# Fitting a helical minibinder to a DUF5028 protein

The starting design was an 86-residue minibinder modelled against a DUF5028 domain-containing protein from *Agathobacter rectalis*. Every structure and binding outcome described here was computed, not measured.

Target sequence: MQVLGYELVDTKELYDRYNMGEVEEYALKNTPFYCLLKIRFYNNDCDMGEQGGLMLSRYSLVGDNYMSMVSENVFCTMYPDMPGISFSLRQGTSMELELPYPITRNEGRTKSDMEEKAPMLEISEFPNRKVLKAG

Starting binder: RSRVERLLEDLAIMIDELLEAIKEDNSKEHRVYYRRQLFKADELAKNIANKPDLSDDQRKVLDILEEFLSFLEAIIDDADRRDREQ

Structure prediction before any mutation:
């Protein structure tokens, strides 16, 4: 698994980009923008099967004062041909995805703050915490 | 097969993995990690609860899984309390 970068996208722009309809004022107040985390997944050596595949709910986007879980609804809209946020990757292949992380409203954390200090992807596997830097 | 069923399966897997980890080692330093995993599972449960196509049977399954989450949190809270009393 490799983080390739990230893009910060206003919620309205993201909805327009993927034809998600109009953004309600309530949604804009709660989630002013998303972080699209660009990531490459690999399956070099194992048969993932339907049960042993990737589960994106295990990962989180983290920074100094925030943690975000991937938006399943936005992800499924971006990738309608995929089974959801739990999927298998055929052995010997790779794929690149953009993972949509909603960033909640916080007066002490702006879009500019995240441009200056890149987020990290926490892939924590017990017992060791692991993070992958986006920038 | 549905998105809801896939999410319920994911939640059940996360709970089972957390239970097995707690049974193996519930030390203070590991409980910090377990609380982070509980937060992730709780966020997933909230996402499932808000699905417009959530059936009555699926709601019952979710309720059971949320009871397990509460149980795991109580185990962690009890261990933290015991450590403070020493």
């Amino acid at each position: 698994m490799q983080v390739l970068g990230y893009e910060l996208v206003d919620t309205k722009e993201l909805y327009d980009r993927y034809n998600m309809g109009e953004v309600e004022e309530y949604a804009l107040k709660n989630t002013p923008f998303y972080c699209l985390l660009k990531i490459r997944f690999y399956n070099n050596d194992c048969d993932m099967g339907e049960q042993g595949g990737l589960m994106l709910s295990r990962y989180s986007l983290v920074g100094d004062n925030y943690m975000s879980m991937v938006s399943e609804n936005v992800f499924c809209t971006m990738y309608p041909d995929m089974p959801g946020i739990s999927f298998s990757l055929r052995q010997g292949t790779s794929m690149e995805l953009e993972l949509p992380y909603p960033i909640t409203r916080n007066e002490g954390r702006t879009k500019s703050d995240m441009e200056e200090k890149a987020p990290m992807l926490e892939i924590s596997e017990f017992p060791n915490r692991k993070v992958l830097k986006a920038g | 097969r549905s998105r809801v069923e896939r999410l319920l399966e994911d939640l059940a897997i996360m709970i089972d993995e957390l239970l097995e980890a707690i049974k193996e080692d519930n030390s203070k330093e590991h409980r910090v990690y377990y609380r982070r995993q509980l937060f992730k599972a709780d966020e997933l449960a909230k996402n499932i609860a808000n699905k417009p196509d959530l059936s009555d049977d699926q709601r019952k399954v979710l309720d059971i899984l949320e009871e397990f989450l509460s149980f795991l949190e109580a185990i962690i809270d009890d261990a933290d309390r015991r450590d403070r009393e020493q």

Two binder helices formed the interface. Helix 1 ran from the target's Glu72 and Pro83, past its Met55, to a salt bridge with its Arg58. Helix 2 lay across the target's Met67 and Met69 and gathered His30, Tyr33 and Tyr34 around its Phe126. In the following loop, binder Lys51 paired with target Glu72.

Each design was made from the best one so far, the template, and compared with it. All substitutions are in the binder.

## The middle of helix 1

Predicted binding improved greatly after Asp10→Ile. The aspartate had rested against the target's Met55 and hydrogen-bonded to its Ser86. Isoleucine gave up that bond but packed against both residues and target Ile85 as well. A branched hydrocarbon probably suited this greasy patch better than a carboxylate, which is costly to take out of water. This design became the template.

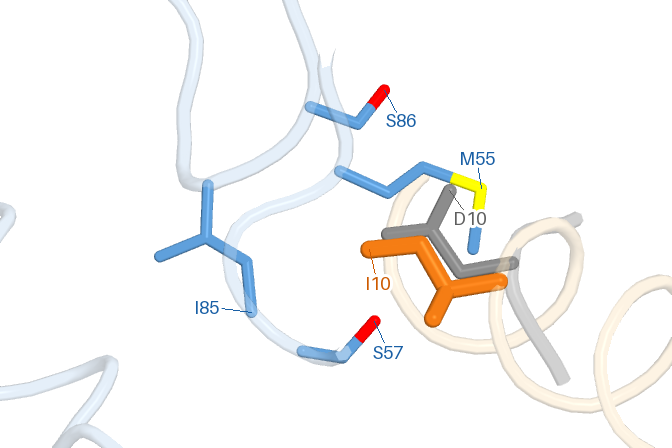
Asp10→Ile beside target Met55, Ser57, Ile85 and Ser86, with the old side chain gray, the new one orange and the target's residues blue. These views use one predicted model apiece and draw its polar contacts as dashes; a bond that most other predictions lack is treated as absent in the text.

## Around the target's Phe126 loop

A design carrying Met14→Tyr, Tyr33→His, Phe39→Tyr and Glu43→Gln underperformed the template in predicted binding. Tyr14 gained hydrogen bonds to the target's Ser57 and Arg58, while positions 39 and 43 kept their methionine partners. However, Tyr33 had bonded to the backbone of target Glu125 and touched Phe126, Pro127 and Arg129, whereas His33 reached only Phe126. Helix 1 also lost its contacts with that ring. These losses may have outweighed the gains, though no single substitution could be blamed.

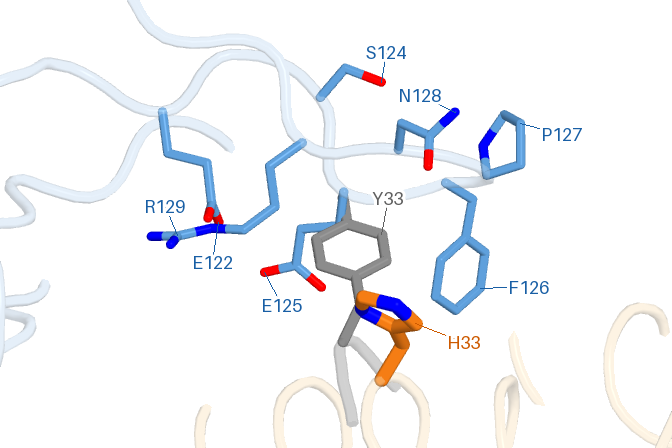
Tyr33→His beside target Glu125, Phe126, Pro127 and Arg129.

His30→Glu appeared highly detrimental to binding in the model, which found no reliable complex. The histidine had leaned on the target's Pro127 and hydrogen-bonded to its Asn128. Glutamate has no ring to lay against proline, and its charge may have been unwelcome on a loop that already carried Glu125.

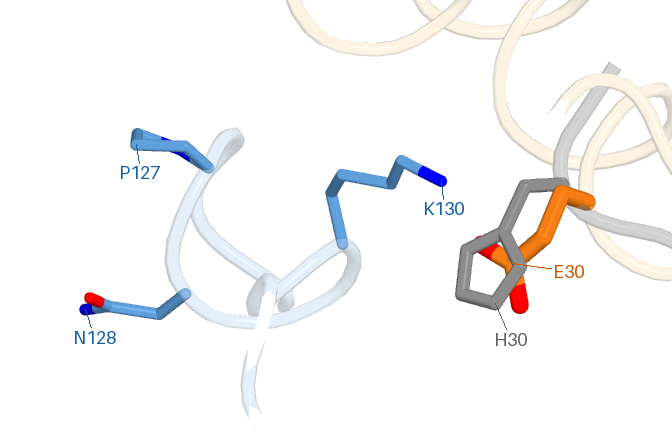
His30→Glu beside target Pro127, Asn128 and Lys130.

According to the model, combining Arg6→Tyr, Glu17→Arg, Tyr33→Glu and Phe39→Arg likely diminished binding severely. No dependable pose emerged. Arg17 put a positive charge where glutamate had paired with the target's Arg58, and the rings that had covered its Phe126 and Met67 became charged groups. Any of these could have mattered.

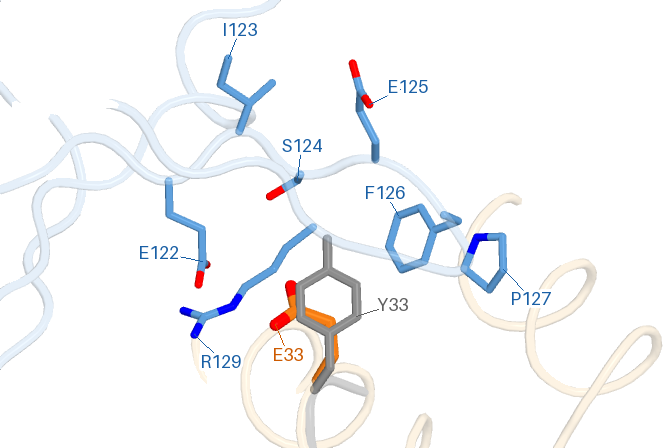
Tyr33→Glu, overlaid on the template's pose, near target Glu122, Glu125 and Phe126.

Predicted binding deteriorated sharply after Arg6→Asn, His30→Glu, Tyr33→His and Glu85→Ala, and the binder's placement was uncertain. Its Glu85, on helix 3, had made no steady target contact. His30→Glu had been damaging alone and could account for the result, so little was learned about the other three.

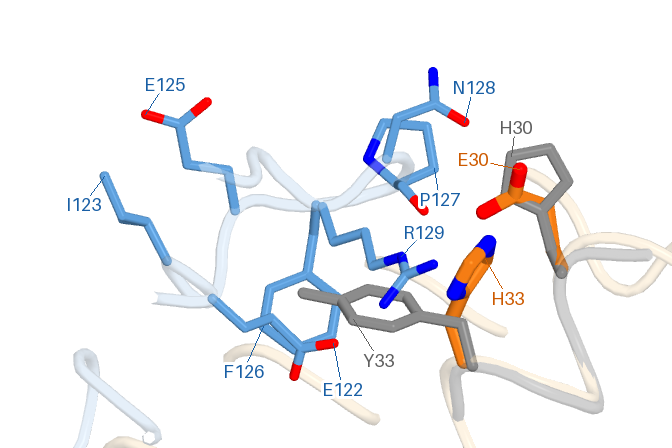
Tyr33→His and His30→Glu, overlaid on the template's pose, near target Phe126, Pro127 and Asn128.

## The contact faces of both helices

With Leu7→Met, Arg36→Gln, Lys40→Asn and Lys51→Glu, the binder roughly matched the template in predicted binding, but in a different pose. The salt bridges from Arg36 and Lys51 to the target's Glu122 and Glu72 disappeared, as did the packing at position 7. Asn40 kept target Met69 but lost lysine's hydrogen bonds to Ser60 and Ser124. These contacts did not explain the even result, and the template stayed.

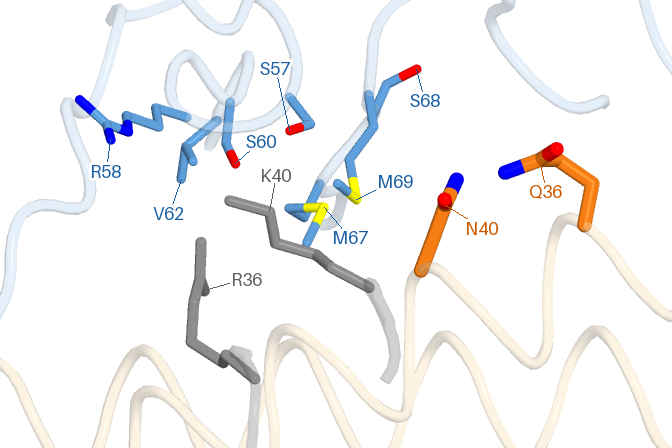
Lys40→Asn and Arg36→Gln near target Ser60, Met67 and Met69.

The set Leu7→Ala, Tyr33→Lys, Tyr34→Thr and Phe39→Tyr appeared very harmful to predicted binding and gave no convincing complex. Alanine shortened the side chain that had packed against the target's Glu72 and Ile85, and two rings were removed from around its Phe126. Thinning both ends of the interface was plausibly too much.

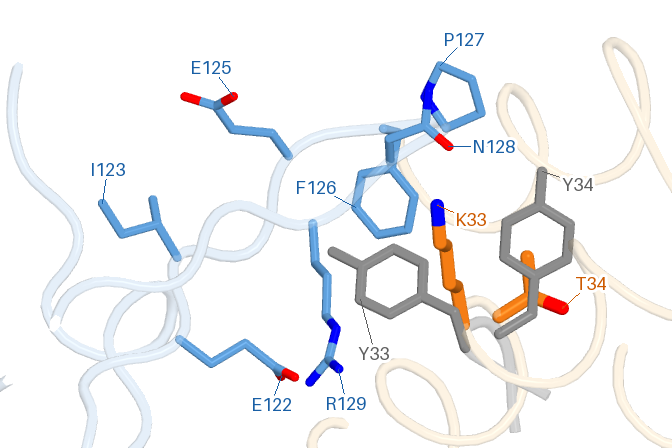
Tyr33→Lys and Tyr34→Thr, overlaid on the template's pose, near target Glu125, Phe126 and Pro127.

The model suggested that Ile13→Lys, Tyr33→Phe, Arg36→Gln and Leu44→Phe together weakened binding greatly, leaving the pose unresolved. Lys13 brought charge to the target's Met55, Phe33 lacked tyrosine's hydrogen-bonding hydroxyl, and Gln36 could not form a salt bridge with target Glu122. Phe44 added bulk where leucine had only grazed target Met69. Their effects could not be separated.

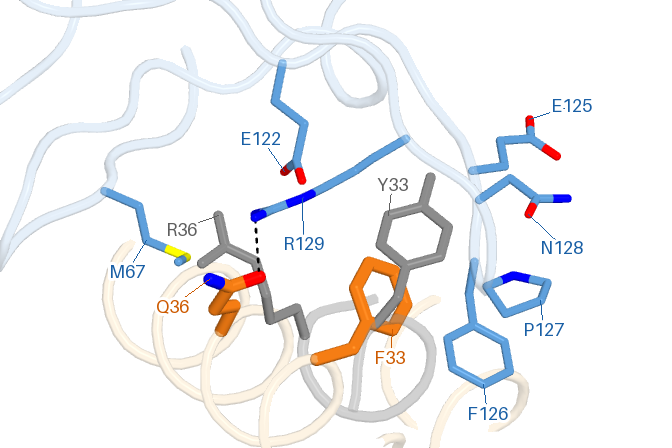
Tyr33→Phe and Arg36→Gln near target Glu122, Glu125 and Phe126.

Computed binding fell steeply after Tyr33→Leu alone, with no trustworthy pose. Tyrosine had spread along the target's Phe126 loop and bonded to the backbone of its Glu125. Hydrophobicity was apparently not enough here: leucine offers neither a flat ring nor a polar group.

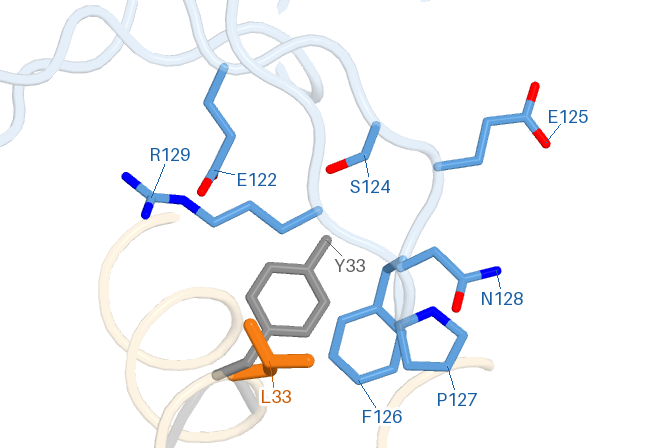
Tyr33→Leu beside target Glu125, Phe126, Pro127 and Arg129.

## Along helix 1

A design with Arg6→Asp, Leu7→Lys, Ile13→Trp and Lys51→Tyr fell far short of the template in predicted binding and could not be placed reliably. It put charge into Leu7's spot against the target's Ile85, added bulk at its Met55 and removed a salt bridge to its Glu72. Asp6 also could not donate arginine's hydrogen bond to the backbone of target Pro83. The cause may have been shared.

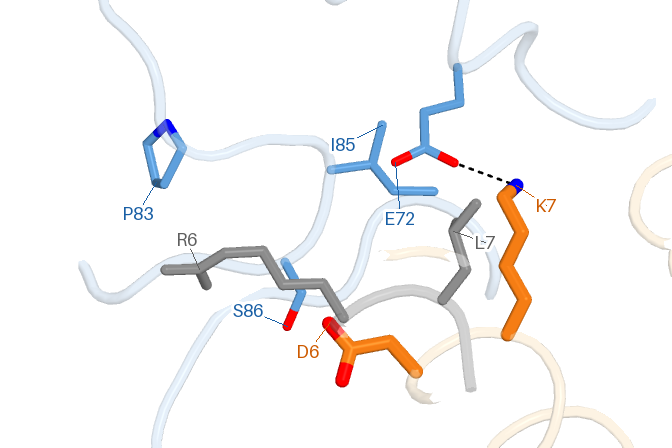
Leu7→Lys and Arg6→Asp near target Glu72, Pro83, Ile85 and Ser86.

Arg6→Asn on its own appeared beneficial to binding in the model. Arginine had touched only the target's Pro83. Asparagine packed against Gly84 and Ser86 of the same loop and hydrogen-bonded to the backbone of Ile85 and Ser86. A short amide can both donate and accept hydrogen bonds, which probably suited this exposed backbone. This became the new template.

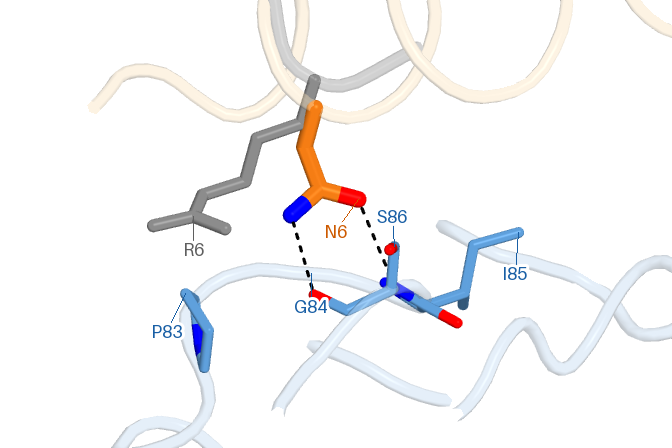
Arg6→Asn beside target Pro83, Gly84, Ile85 and Ser86.

By the model's account, Leu11→Ile, Ile13→Thr, Met14→Tyr and Tyr33→His likely enhanced binding. Met14 had only brushed the target's Ser57, whereas Tyr14 hydrogen-bonded to it and packed against Arg58. Thr13 stayed on target Met55, position 11 still made no steady contact, and His33 held a smaller patch, target Glu125 and Phe126. The pose shifted, and binder Arg3 traded the target's Glu72 and Asn73 for the backbone of Pro80 and Met82.

Tyr14 and His33 had also featured in an earlier, lower-ranked design, so their value may depend on context, and no single substitution could take the credit. All four were carried into the template.

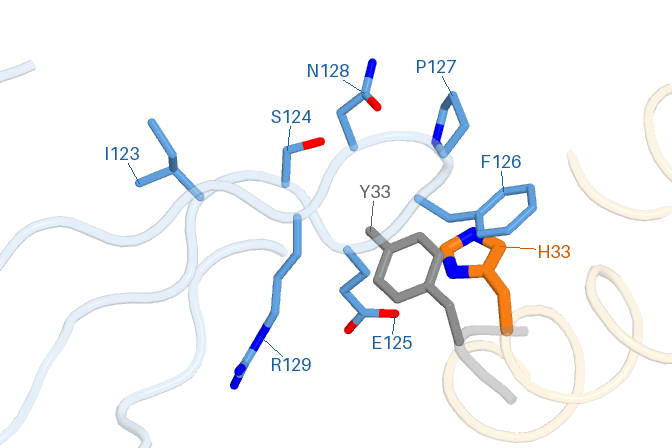
Tyr33→His beside target Glu125, Phe126 and Pro127.

## Against the target's Cys76 and methionines

Predicted binding worsened drastically after Arg3→Glu, and no credible pose remained. Arginine had packed on the target's Cys76 and hydrogen-bonded to the backbone of its Pro80, Met82 and Pro83. Glutamate cannot donate to backbone carbonyls, and it may also have been repelled by target Glu72.

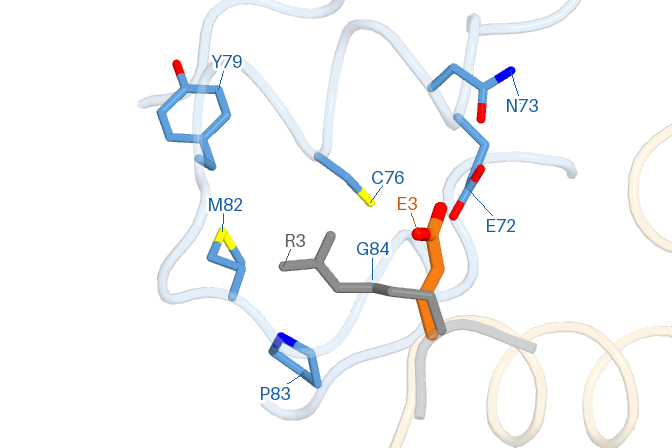
Arg3→Glu, overlaid on the template's pose, near target Glu72, Cys76, Met82 and Pro83.

The binder carrying Thr13→Glu was about level with the template in modelled binding. Glutamate touched the target's Met55 as threonine had, while binder Tyr14 exchanged its packing on target Arg58 for Met55. Position 13 seemed to tolerate a polar side chain, perhaps because the tip could stay in water. Threonine was retained.

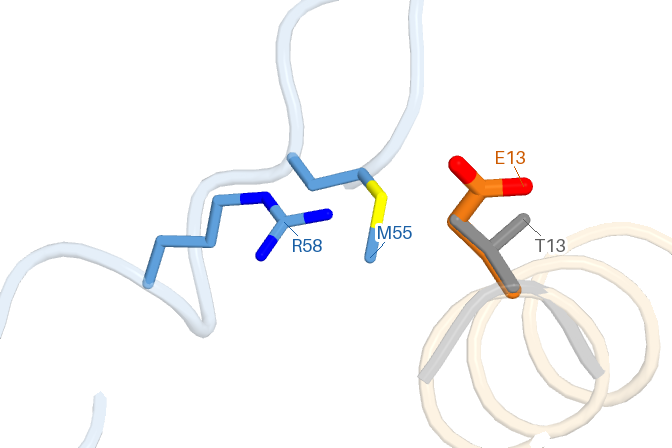
Thr13→Glu beside target Met55 and Arg58.

Phe39→Thr appeared strongly detrimental to predicted binding, with no secure placement of the binder. Phenylalanine had rested on the target's Met67. Aromatic rings pack well against methionine, and a small, polar threonine probably left it uncovered.

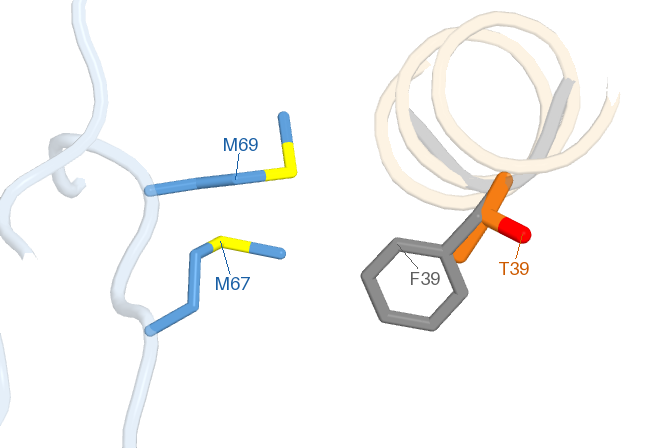
Phe39→Thr, overlaid on the template's pose, near target Met67 and Met69.

The model indicated that Arg3→Val likely reduced binding greatly, again without a well-defined complex. Valine is neutral, so repulsion alone could not explain this position's sensitivity. Like glutamate, it lacked arginine's reach and its hydrogen-bond donors for the target's backbone around Met82.

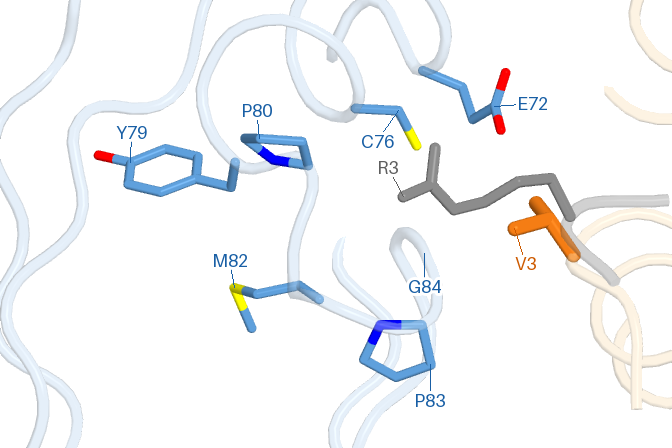
Arg3→Val, overlaid on the template's pose, near target Cys76, Pro80, Met82 and Pro83.

Expected binding dropped sharply after Leu7→Met, Glu29→Asn, Leu44→Phe and Lys51→Arg, and the pose became uncertain. In the template, Leu7 touched the target's Glu72 and Ile85, Glu29 its Phe126, and Leu44 its Ser57 and Met69, while Lys51 paired with its Glu72. Phe44 may have crowded its site, but the contacts singled out no cause.

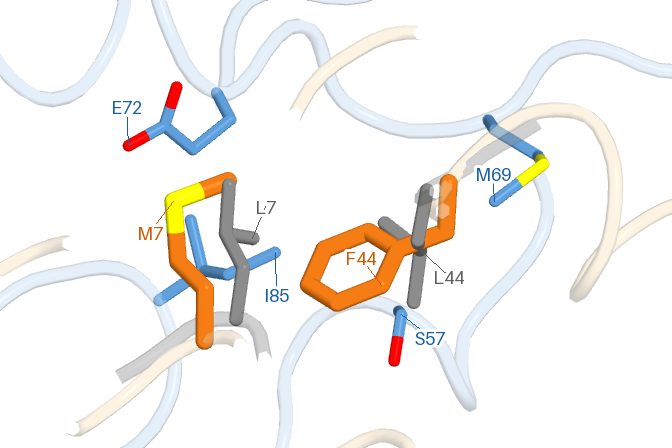
Leu44→Phe and Leu7→Met, overlaid on the template's pose, near target Ser57, Met69, Glu72 and Ile85.

A design combining Leu7→Phe, Tyr14→Phe, Glu17→Met and Arg36→Met lagged far behind the template in predicted binding and yielded no reliable complex. Besides enlarging position 7, it removed the groups that had hydrogen-bonded to the target's Ser57 and formed salt bridges with its Arg58, Glu122 and Glu125. Nonpolar replacements probably served these partners poorly.

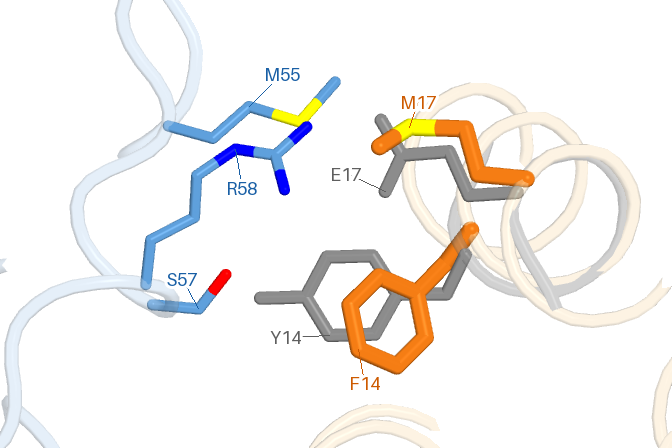
Glu17→Met and Tyr14→Phe, overlaid on the template's pose, near target Met55, Ser57 and Arg58.

## What this target wants

The best design carried Arg6→Asn, Asp10→Ile, Leu11→Ile, Ile13→Thr, Met14→Tyr and Tyr33→His. It was predicted to bind far better than the start, with a confidently modelled interface.

Final binder: RSRVENLLEIIATYIDELLEAIKEDNSKEHRVHYRRQLFKADELAKNIANKPDLSDDQRKVLDILEEFLSFLEAIIDDADRRDREQ

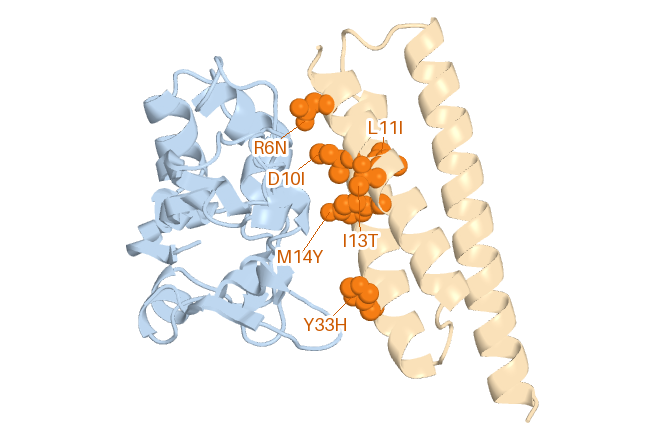
The final complex, with the target pale blue, the binder pale orange and side chains that differ from the start as orange spheres.

On helix 1, the predictions favored hydrogen bonds to the target's backbone from Pro80 to Ser86, supplied by a long arginine at position 3 and a short asparagine at 6. Next to these they favored a hydrophobic isoleucine at 10, against target Met55 and Ile85. Position 13 accepted either threonine or glutamate.

On helix 2, they favored rings: phenylalanine at 39 on target Met67, and histidine at 30 with tyrosine or histidine at 33 on the Phe126 loop. Leu7, Tyr14, Leu44 and the salt bridges from Glu17, Arg36, Lys40 and Lys51 completed the modelled interface, though none was tested alone.

The predictions argued most clearly against aspartate at 10, glutamate or valine at 3, glutamate at 30, leucine at 33 and threonine at 39.